The target was the gamma/tau subunit of DNA polymerase III from Actinomycetes, possibly just one domain of it. This subunit belongs to the machinery that loads the sliding clamp during bacterial DNA replication.

Target sequence: MDNLEAPTPQTSGSDLTLDAIKAEWNQLLDQLESRSRTLWLIFFDARLASFDGEVLKLDFRDADKFSTSHDFAFVRDQSKLAILEEIALSIYKVPIKIEVLEFNK

Starting minibinder: QEEEEEAEAEDADVTTDERYYRRTKKKKEALIKEAERIIKKKGIKVKSEEDYREKIIKVLERIERAQ

The predicted pose of the binder on its target:
């Protein structure tokens, strides 16, 4: 008598794609805004530049010219990124790391 | 919801991200104006554009902490 169990299909986080992240990104931004309007302001202009299966890179070169400088990087520190990662986990069901692309002009 | 049969078929598709972005620009502007009013009302000195951006964020963070 051998086993006849059918394996349960399990989708791991490594199947997450950039397009899938984009599909729910507005929901992530809505949850971010409900936590803090300031965090939303800092991040809502992000372009989702790349995702390699573990790390999502955000690009802020398209951010509105709210000042003569494009650089909000001084306020996008690790503690704020951790909040994005927390919300992303709740939405996408897999842990992802979120990093901001640095701009060297 | 059916609309004009203009020749917009070639790029009539507005993605969810673009619609979200258009809707939220007014929220961004209102938030920034709220901070700018406080900066002016309190006479906060601004030394540069970088300082201005920093003060906008700091003002908004203080408002949130007070709530």
């Amino acid at each position: 008598m051998d086993n006849l169990e059918a394996p349960t299909p399990q989708t791991s986080g490594s199947d997450l794609t950039l397009d899938a992240i984009k599909a729910e990104w507005n929901q992530l931004l809505d949850q971010l805004e409900s936590r803090s309007r300031t965090l939303w302001l800092i991040f809502f202009d992000a372009r989702l530049a790349s995702f390699d299966g573990e790390v999502l890179k955000l690009d802020f070169r398209d951010a509105d010219k709210f000042s003569t400088s494009h650089d909000f990087a001084f306020v996008r520190d690790q503690s704020k990124l951790a909040i994005l990662e927390e919300i992303a986990l709740s939405i996408y069901k897999v842990p992802i790391k979120i990093e901001v692309l640095e701009f060297n002009k | 919801q059916e609309e004009e049969e203009e020749a917009e078929a070639e790029d009539a598709d507005v993605t969810t991200d673009e619609r979200y972005y258009r809707r939220t620009k007014k929220k961004k502007e209102a938030l920034i104006k709220e901070a700018e009013r406080i900066i002016k009302k309190k006479g906060i000195k601004v030394k540069s554009e970088e300082d201005y951006r920093e003060k906008i964020i700091k003002v908004l963070e203080r408002i949130e902490r007070a709530q």

The site was a largely hydrophobic patch, including the target's Trp40, Leu41, Phe72 and Phe74, with charged residues such as Glu33, Arg37 and Lys80 around it. The 67-residue binder lay across it with two helices. All structures and outcomes here were computed, and none was measured in an experiment. Each mutant was compared with the parent sequence, meaning the best design up to that point.

## Mutant 1: L31M

For this binder, L31M was predicted to be roughly neutral. Leu31, on the first helix, rested against the target's Arg37, Trp40 and Leu41. Methionine, another sizeable hydrophobic residue, reached the same three, although the binder shifted. The parent sequence kept its leucine.

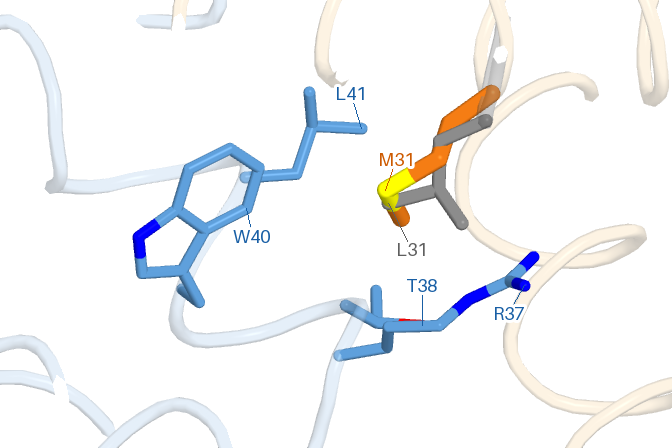
L31M beside the target's Arg37, Trp40 and Leu41, with the old side chain gray, the new one orange and target residues blue. Throughout, dashed lines are the polar contacts of just the one model drawn; the description keeps to bonds found in a majority of the models.

## Mutant 2: R53Y, I56L, E61K

These second-helix substitutions were predicted to reduce affinity and were dropped. No reliable bound arrangement emerged. The binder's Arg53 had contacted the target's Ser69, Asp71 and Phe72, while Ile56 had no regular partner. Glu61 had formed a salt bridge with the target's Lys80, so a lysine there may have turned attraction into repulsion.

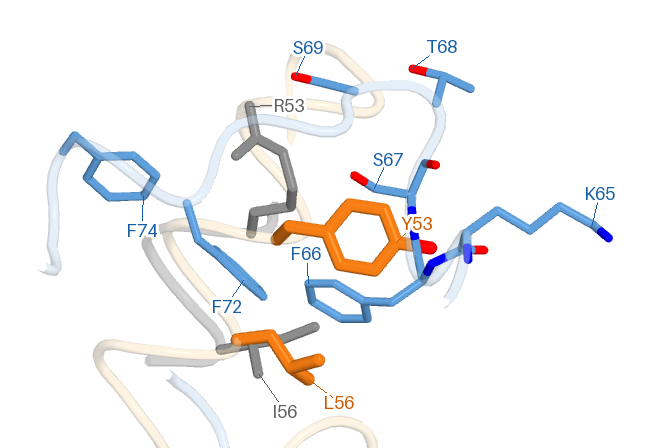
R53Y and I56L, overlaid on the parent's pose, near the target's Phe66, Ser69 and Phe72.

## Mutant 3: R53D

R53D brought a computed gain in affinity and was carried forward. Like the arginine, Asp53 touched the target's Phe72 and hydrogen-bonded to the backbone of Asp71. It also gained a hydrogen bond to His70, against which the binder's Tyr52 now settled. A short hydrogen-bond acceptor apparently suited this target loop, even though the first helix gave up some contacts.

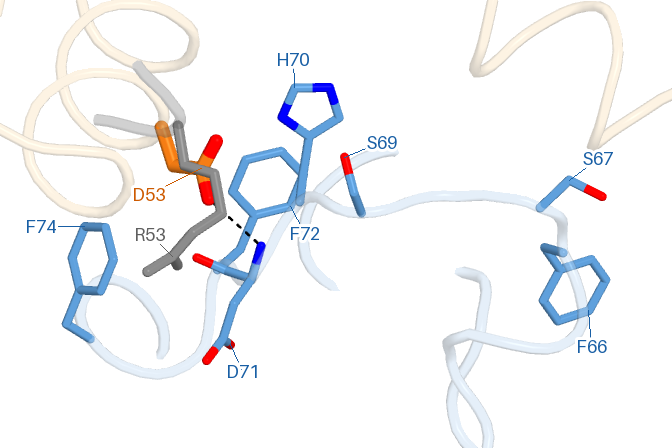
R53D with the target's His70, Asp71, Phe72 and Phe74.

## Mutant 4: K28H, L31K, E54Q

This trio severely hindered predicted binding and was discarded. The complex could not be modelled with confidence. The binder's Lys28 and Leu31 had both covered the target's Trp40, and Glu54 had lain against Phe74. Putting a positive charge at position 31, beside the target's Arg37, was a plausible cause, but it was not tested separately.

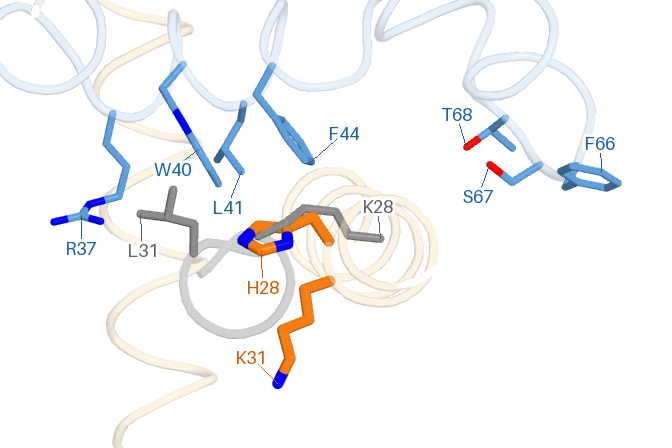
K28H and L31K near the target's Arg37, Trp40, Leu41 and Phe44.

## Mutant 5: L31G, L60H

L31G with L60H was predicted to reduce affinity sharply, so the parent sequence stood. Again there was no dependable pose. Glycine removed the side chain that had met the target's Arg37 and Trp40, and it tends to destabilize helices. Histidine put a polar ring where the binder's Leu60 had touched the target's Thr38. Either could have been responsible.

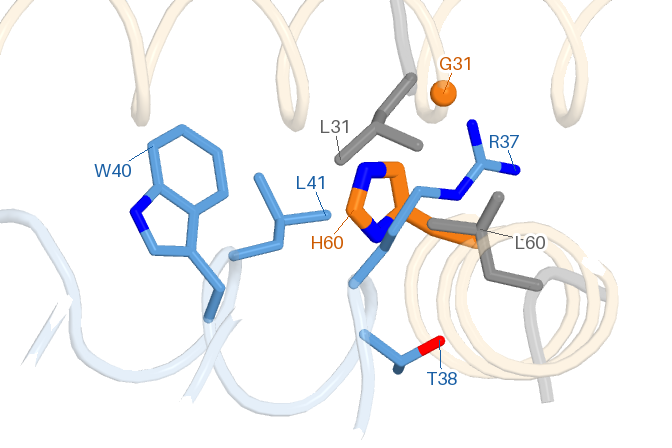
L31G and L60H, overlaid on the parent's pose, with the target's Arg37, Thr38, Trp40 and Leu41.

## Mutant 6: Y20R, T24N, K28R

These first-helix substitutions gave a modelled gain in affinity, and all were kept. Arg20 replaced the tyrosine's hydrogen bond to the target's Asp30 with a salt bridge and added a hydrogen bond to Asn26. Asn24 stayed on the target's Trp40 and Phe44, while Arg28 held Leu41 and Phe44 but left Trp40. The binder's Ile32 and Ile56 also reached the target's Phe72, so the benefit may have been spread across the interface.

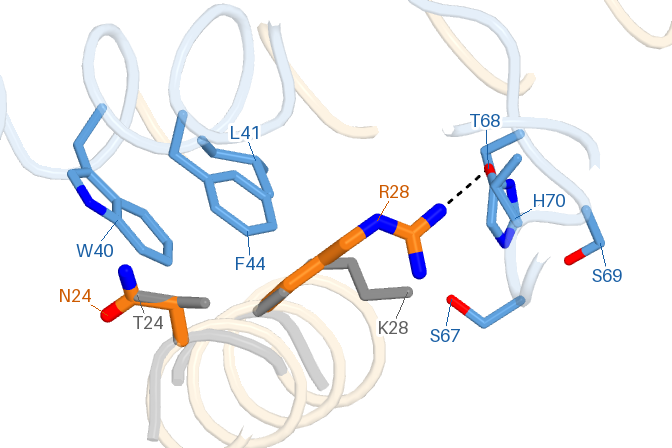
K28R and T24N beside the target's Trp40, Leu41 and Phe44.

## Mutant 7: E54D, I57V

Shortening these two side chains was essentially neutral for predicted binding, and neither change was adopted. Asp54 left the target's Phe74 and only grazed Val75. Val57 lost the isoleucine's contact with the target's Ile42 but retained Thr38, Phe72 and Val75, perhaps enough to keep the second helix seated.

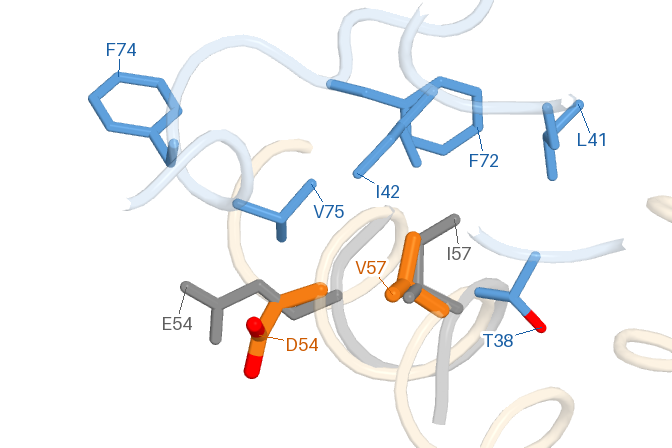
I57V and E54D among the target's Thr38, Ile42, Phe72, Phe74 and Val75.

## Mutant 8: K27F, Y52F, D53N

This combination was predicted to weaken binding greatly and was set aside. Phe27 still met the target's Trp40 but could not reproduce the lysine's salt bridge with Glu33. Phe52 drew away from the target's His70, and Asn53 lost the hydrogen bond to that histidine while keeping the one to the Asp71 backbone. Weakening polar anchors on both helices probably outweighed new packing against the target's Phe44.

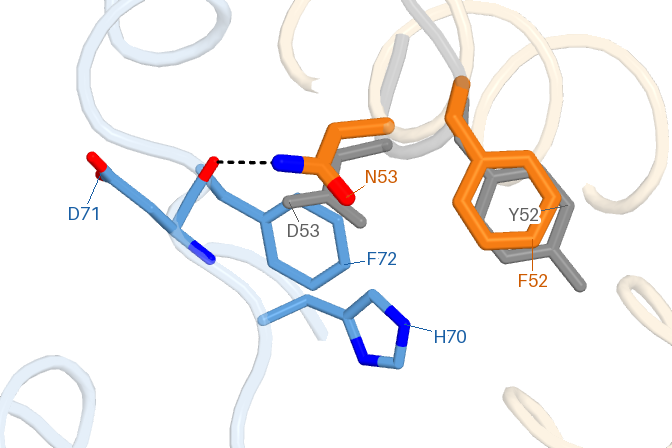
D53N and Y52F next to the target's His70, Asp71 and Phe72.

## Mutant 9: E34L, I63Y

Together, E34L and I63Y produced a computed gain in affinity, and both entered the parent sequence. The contacts did not explain why. Leu34 gave up the glutamate's salt bridge with the target's Arg37 and found no lasting partner, while Tyr63 merely brushed that arginine, as the isoleucine had.

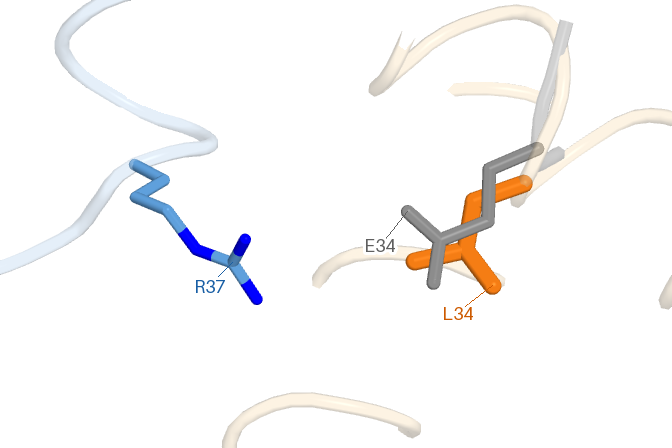
E34L with the target's Arg37.

## Mutant 10: K25L

K25L made no real difference to predicted binding and was not retained. Neither lysine nor leucine at this first-helix position made consistent contact with the target, which probably explained the indifference.

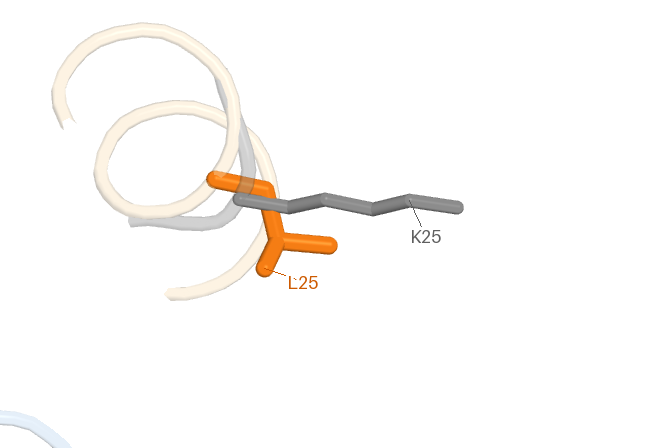
K25L, with no target residue close enough to be drawn.

## Mutant 11: N24E, L31A

This pair was predicted to cut affinity steeply and was rejected. Glu24 remained on the target's Trp40 and Phe44 but brought a negative charge close to Glu33. Ala31 lost the leucine's contacts with the target's Arg37 and Trp40 and scarcely reached Leu41. The binder's Glu61 also lost its salt bridge to Lys80. Repulsion and poorer packing may both have contributed.

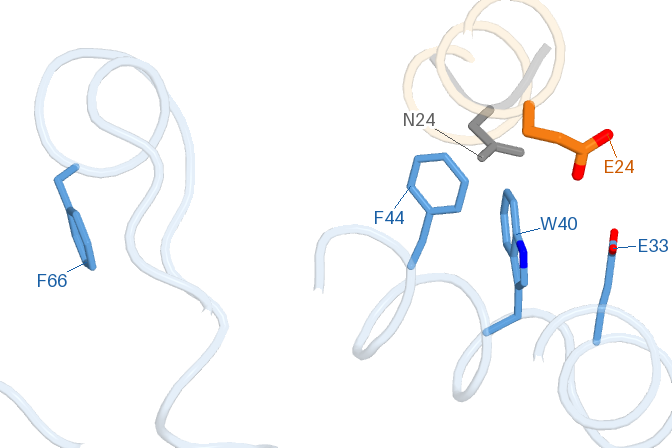
N24E near the target's Glu33, Trp40 and Phe44.

## Mutant 12: R20V, I32E

R20V with I32E showed a modelled loss in affinity and went no further. Val20 hardly reached the target's Asn26, where the arginine had rested. Glu32 kept the isoleucine's contact with the target's His70 but lost Phe72, possibly because a carboxylate is a poor partner for a hydrophobic ring.

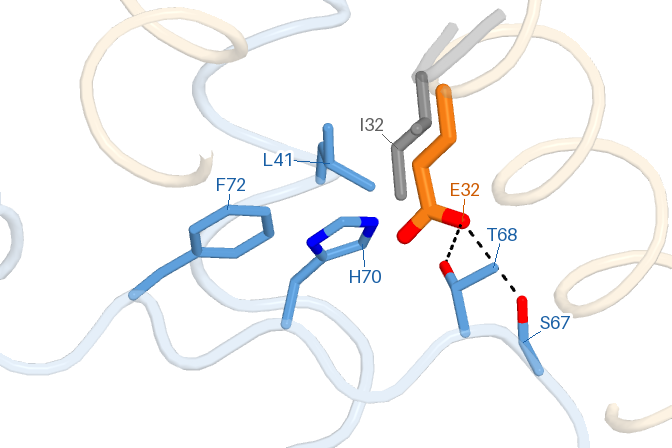
I32E beside the target's Leu41, His70 and Phe72.

## Mutant 13: A12P, E54I

These substitutions helped predicted binding, and both were carried forward. Position 12 lay in a binder loop and had no stable target contact with either residue. Ile54 kept the glutamate's contact with the target's Phe74 and added Val75. A hydrophobic side chain between those nonpolar neighbors was the likelier source of the gain, though an effect of the proline could not be excluded.

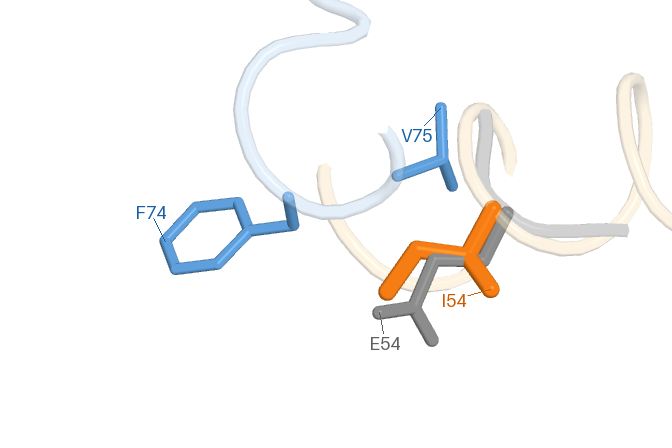
E54I against the target's Phe74 and Val75.

## Mutant 14: R28N, E64R

R28N and E64R were predicted to lower affinity drastically and were abandoned. No convincing complex was found. The binder's Arg28 had lain along the target's Leu41 and Phe44. Glu64 had hydrogen-bonded to the target's Ser36 and Thr38 and to the backbone of Arg37 and Thr38, at the start of a helix. Such spots offer hydrogen-bond donors, which suit a carboxylate far better than an arginine.

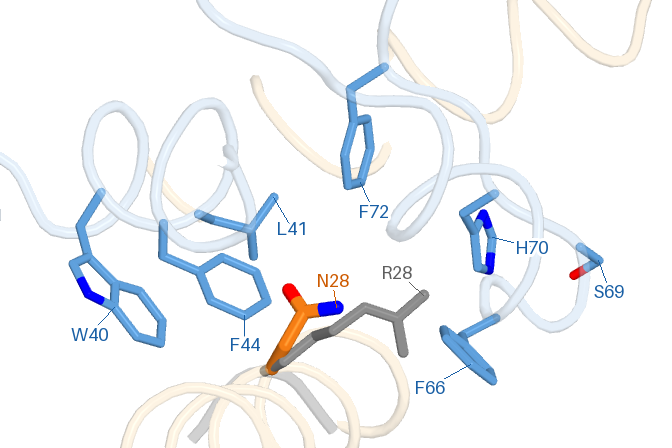
R28N near the target's Trp40, Leu41 and Phe44.

## Mutant 15: R20N, E64K

This mutant suffered a large computed loss in affinity, leaving the parent sequence unchanged. Asn20 made only marginal contact with the target's Asn26. Lys64 lost the glutamate's whole hydrogen-bond network and just skimmed the target's Arg37, again suggesting that this spot needed an acceptor.

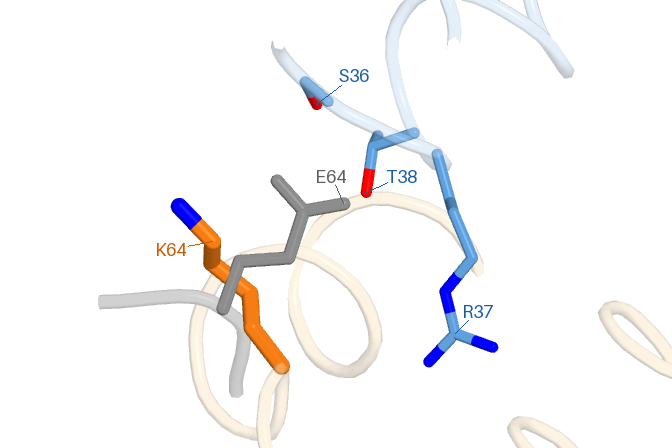
E64K with the target's Ser36, Arg37 and Thr38.

## Mutant 16: E36D, E64T

E36D with E64T badly hindered predicted binding and was not kept. The binder's Glu36 had only glanced off the target's His70, so Asp36 had little contact to lose. Thr64 barely reached the target's Thr38 and made none of the glutamate's hydrogen bonds. Since threonine is uncharged, the lost network looked a better explanation than repulsion alone for all three position 64 mutants, although each carried a second substitution.

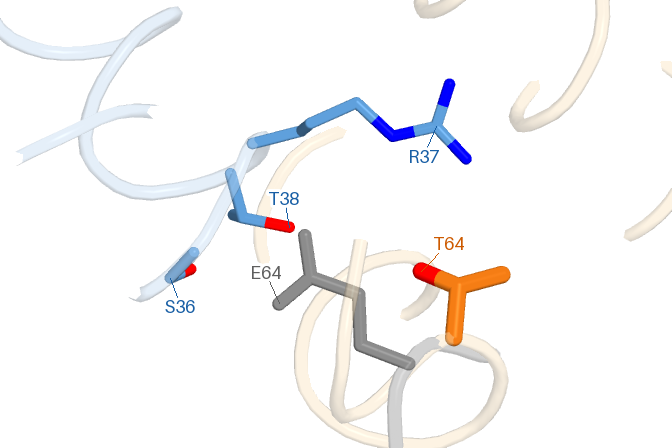
E64T with the target's Ser36, Arg37 and Thr38.

## What the predictions favor

The best design was mutant 13, carrying A12P, Y20R, T24N, K28R, E34L, R53D, E54I and I63Y. It had a confidently modelled interface and was predicted to bind far better than the starting design.

Final sequence: QEEEEEAEAEDPDVTTDERRYRRNKKKREALIKLAERIIKKKGIKVKSEEDYDIKIIKVLERYERAQ

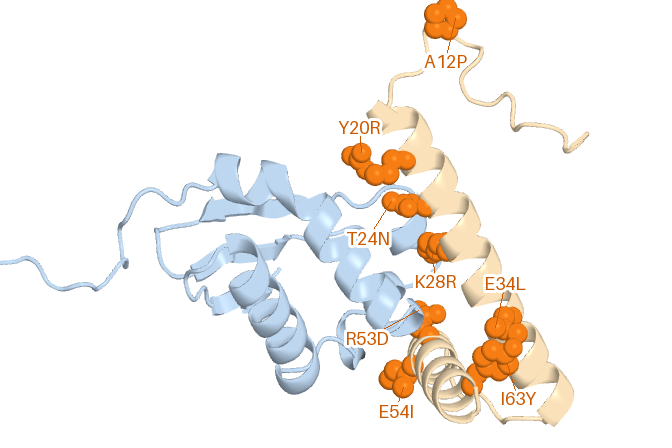
The final complex, with the target pale blue, the binder pale orange and side chains that differ from the start as orange spheres.

The predictions favored a hydrophobic center. Binder position 31 suited leucine or methionine against the target's Trp40 and Leu41, flanked by a neutral residue at 24 and a long side chain at 28 over Phe44. Isoleucines at binder positions 32, 54, 56 and 57 covered the target's Phe72, Phe74 and Val75, with Leu60 on Thr38.

Around that center, the predictions favored specific polar partners: the binder's Asp53 for the target's His70, and Glu64 for Ser36 and the neighboring backbone. The best design also retained salt bridges from its Lys27 to the target's Glu33 and from its Glu61 to Lys80.

The changes to avoid, mostly inferred from combined substitutions, were tiny or charged residues at binder position 31, acids at 24 or 32, short side chains at 20, a positive charge at 61, and above all the loss of Glu64.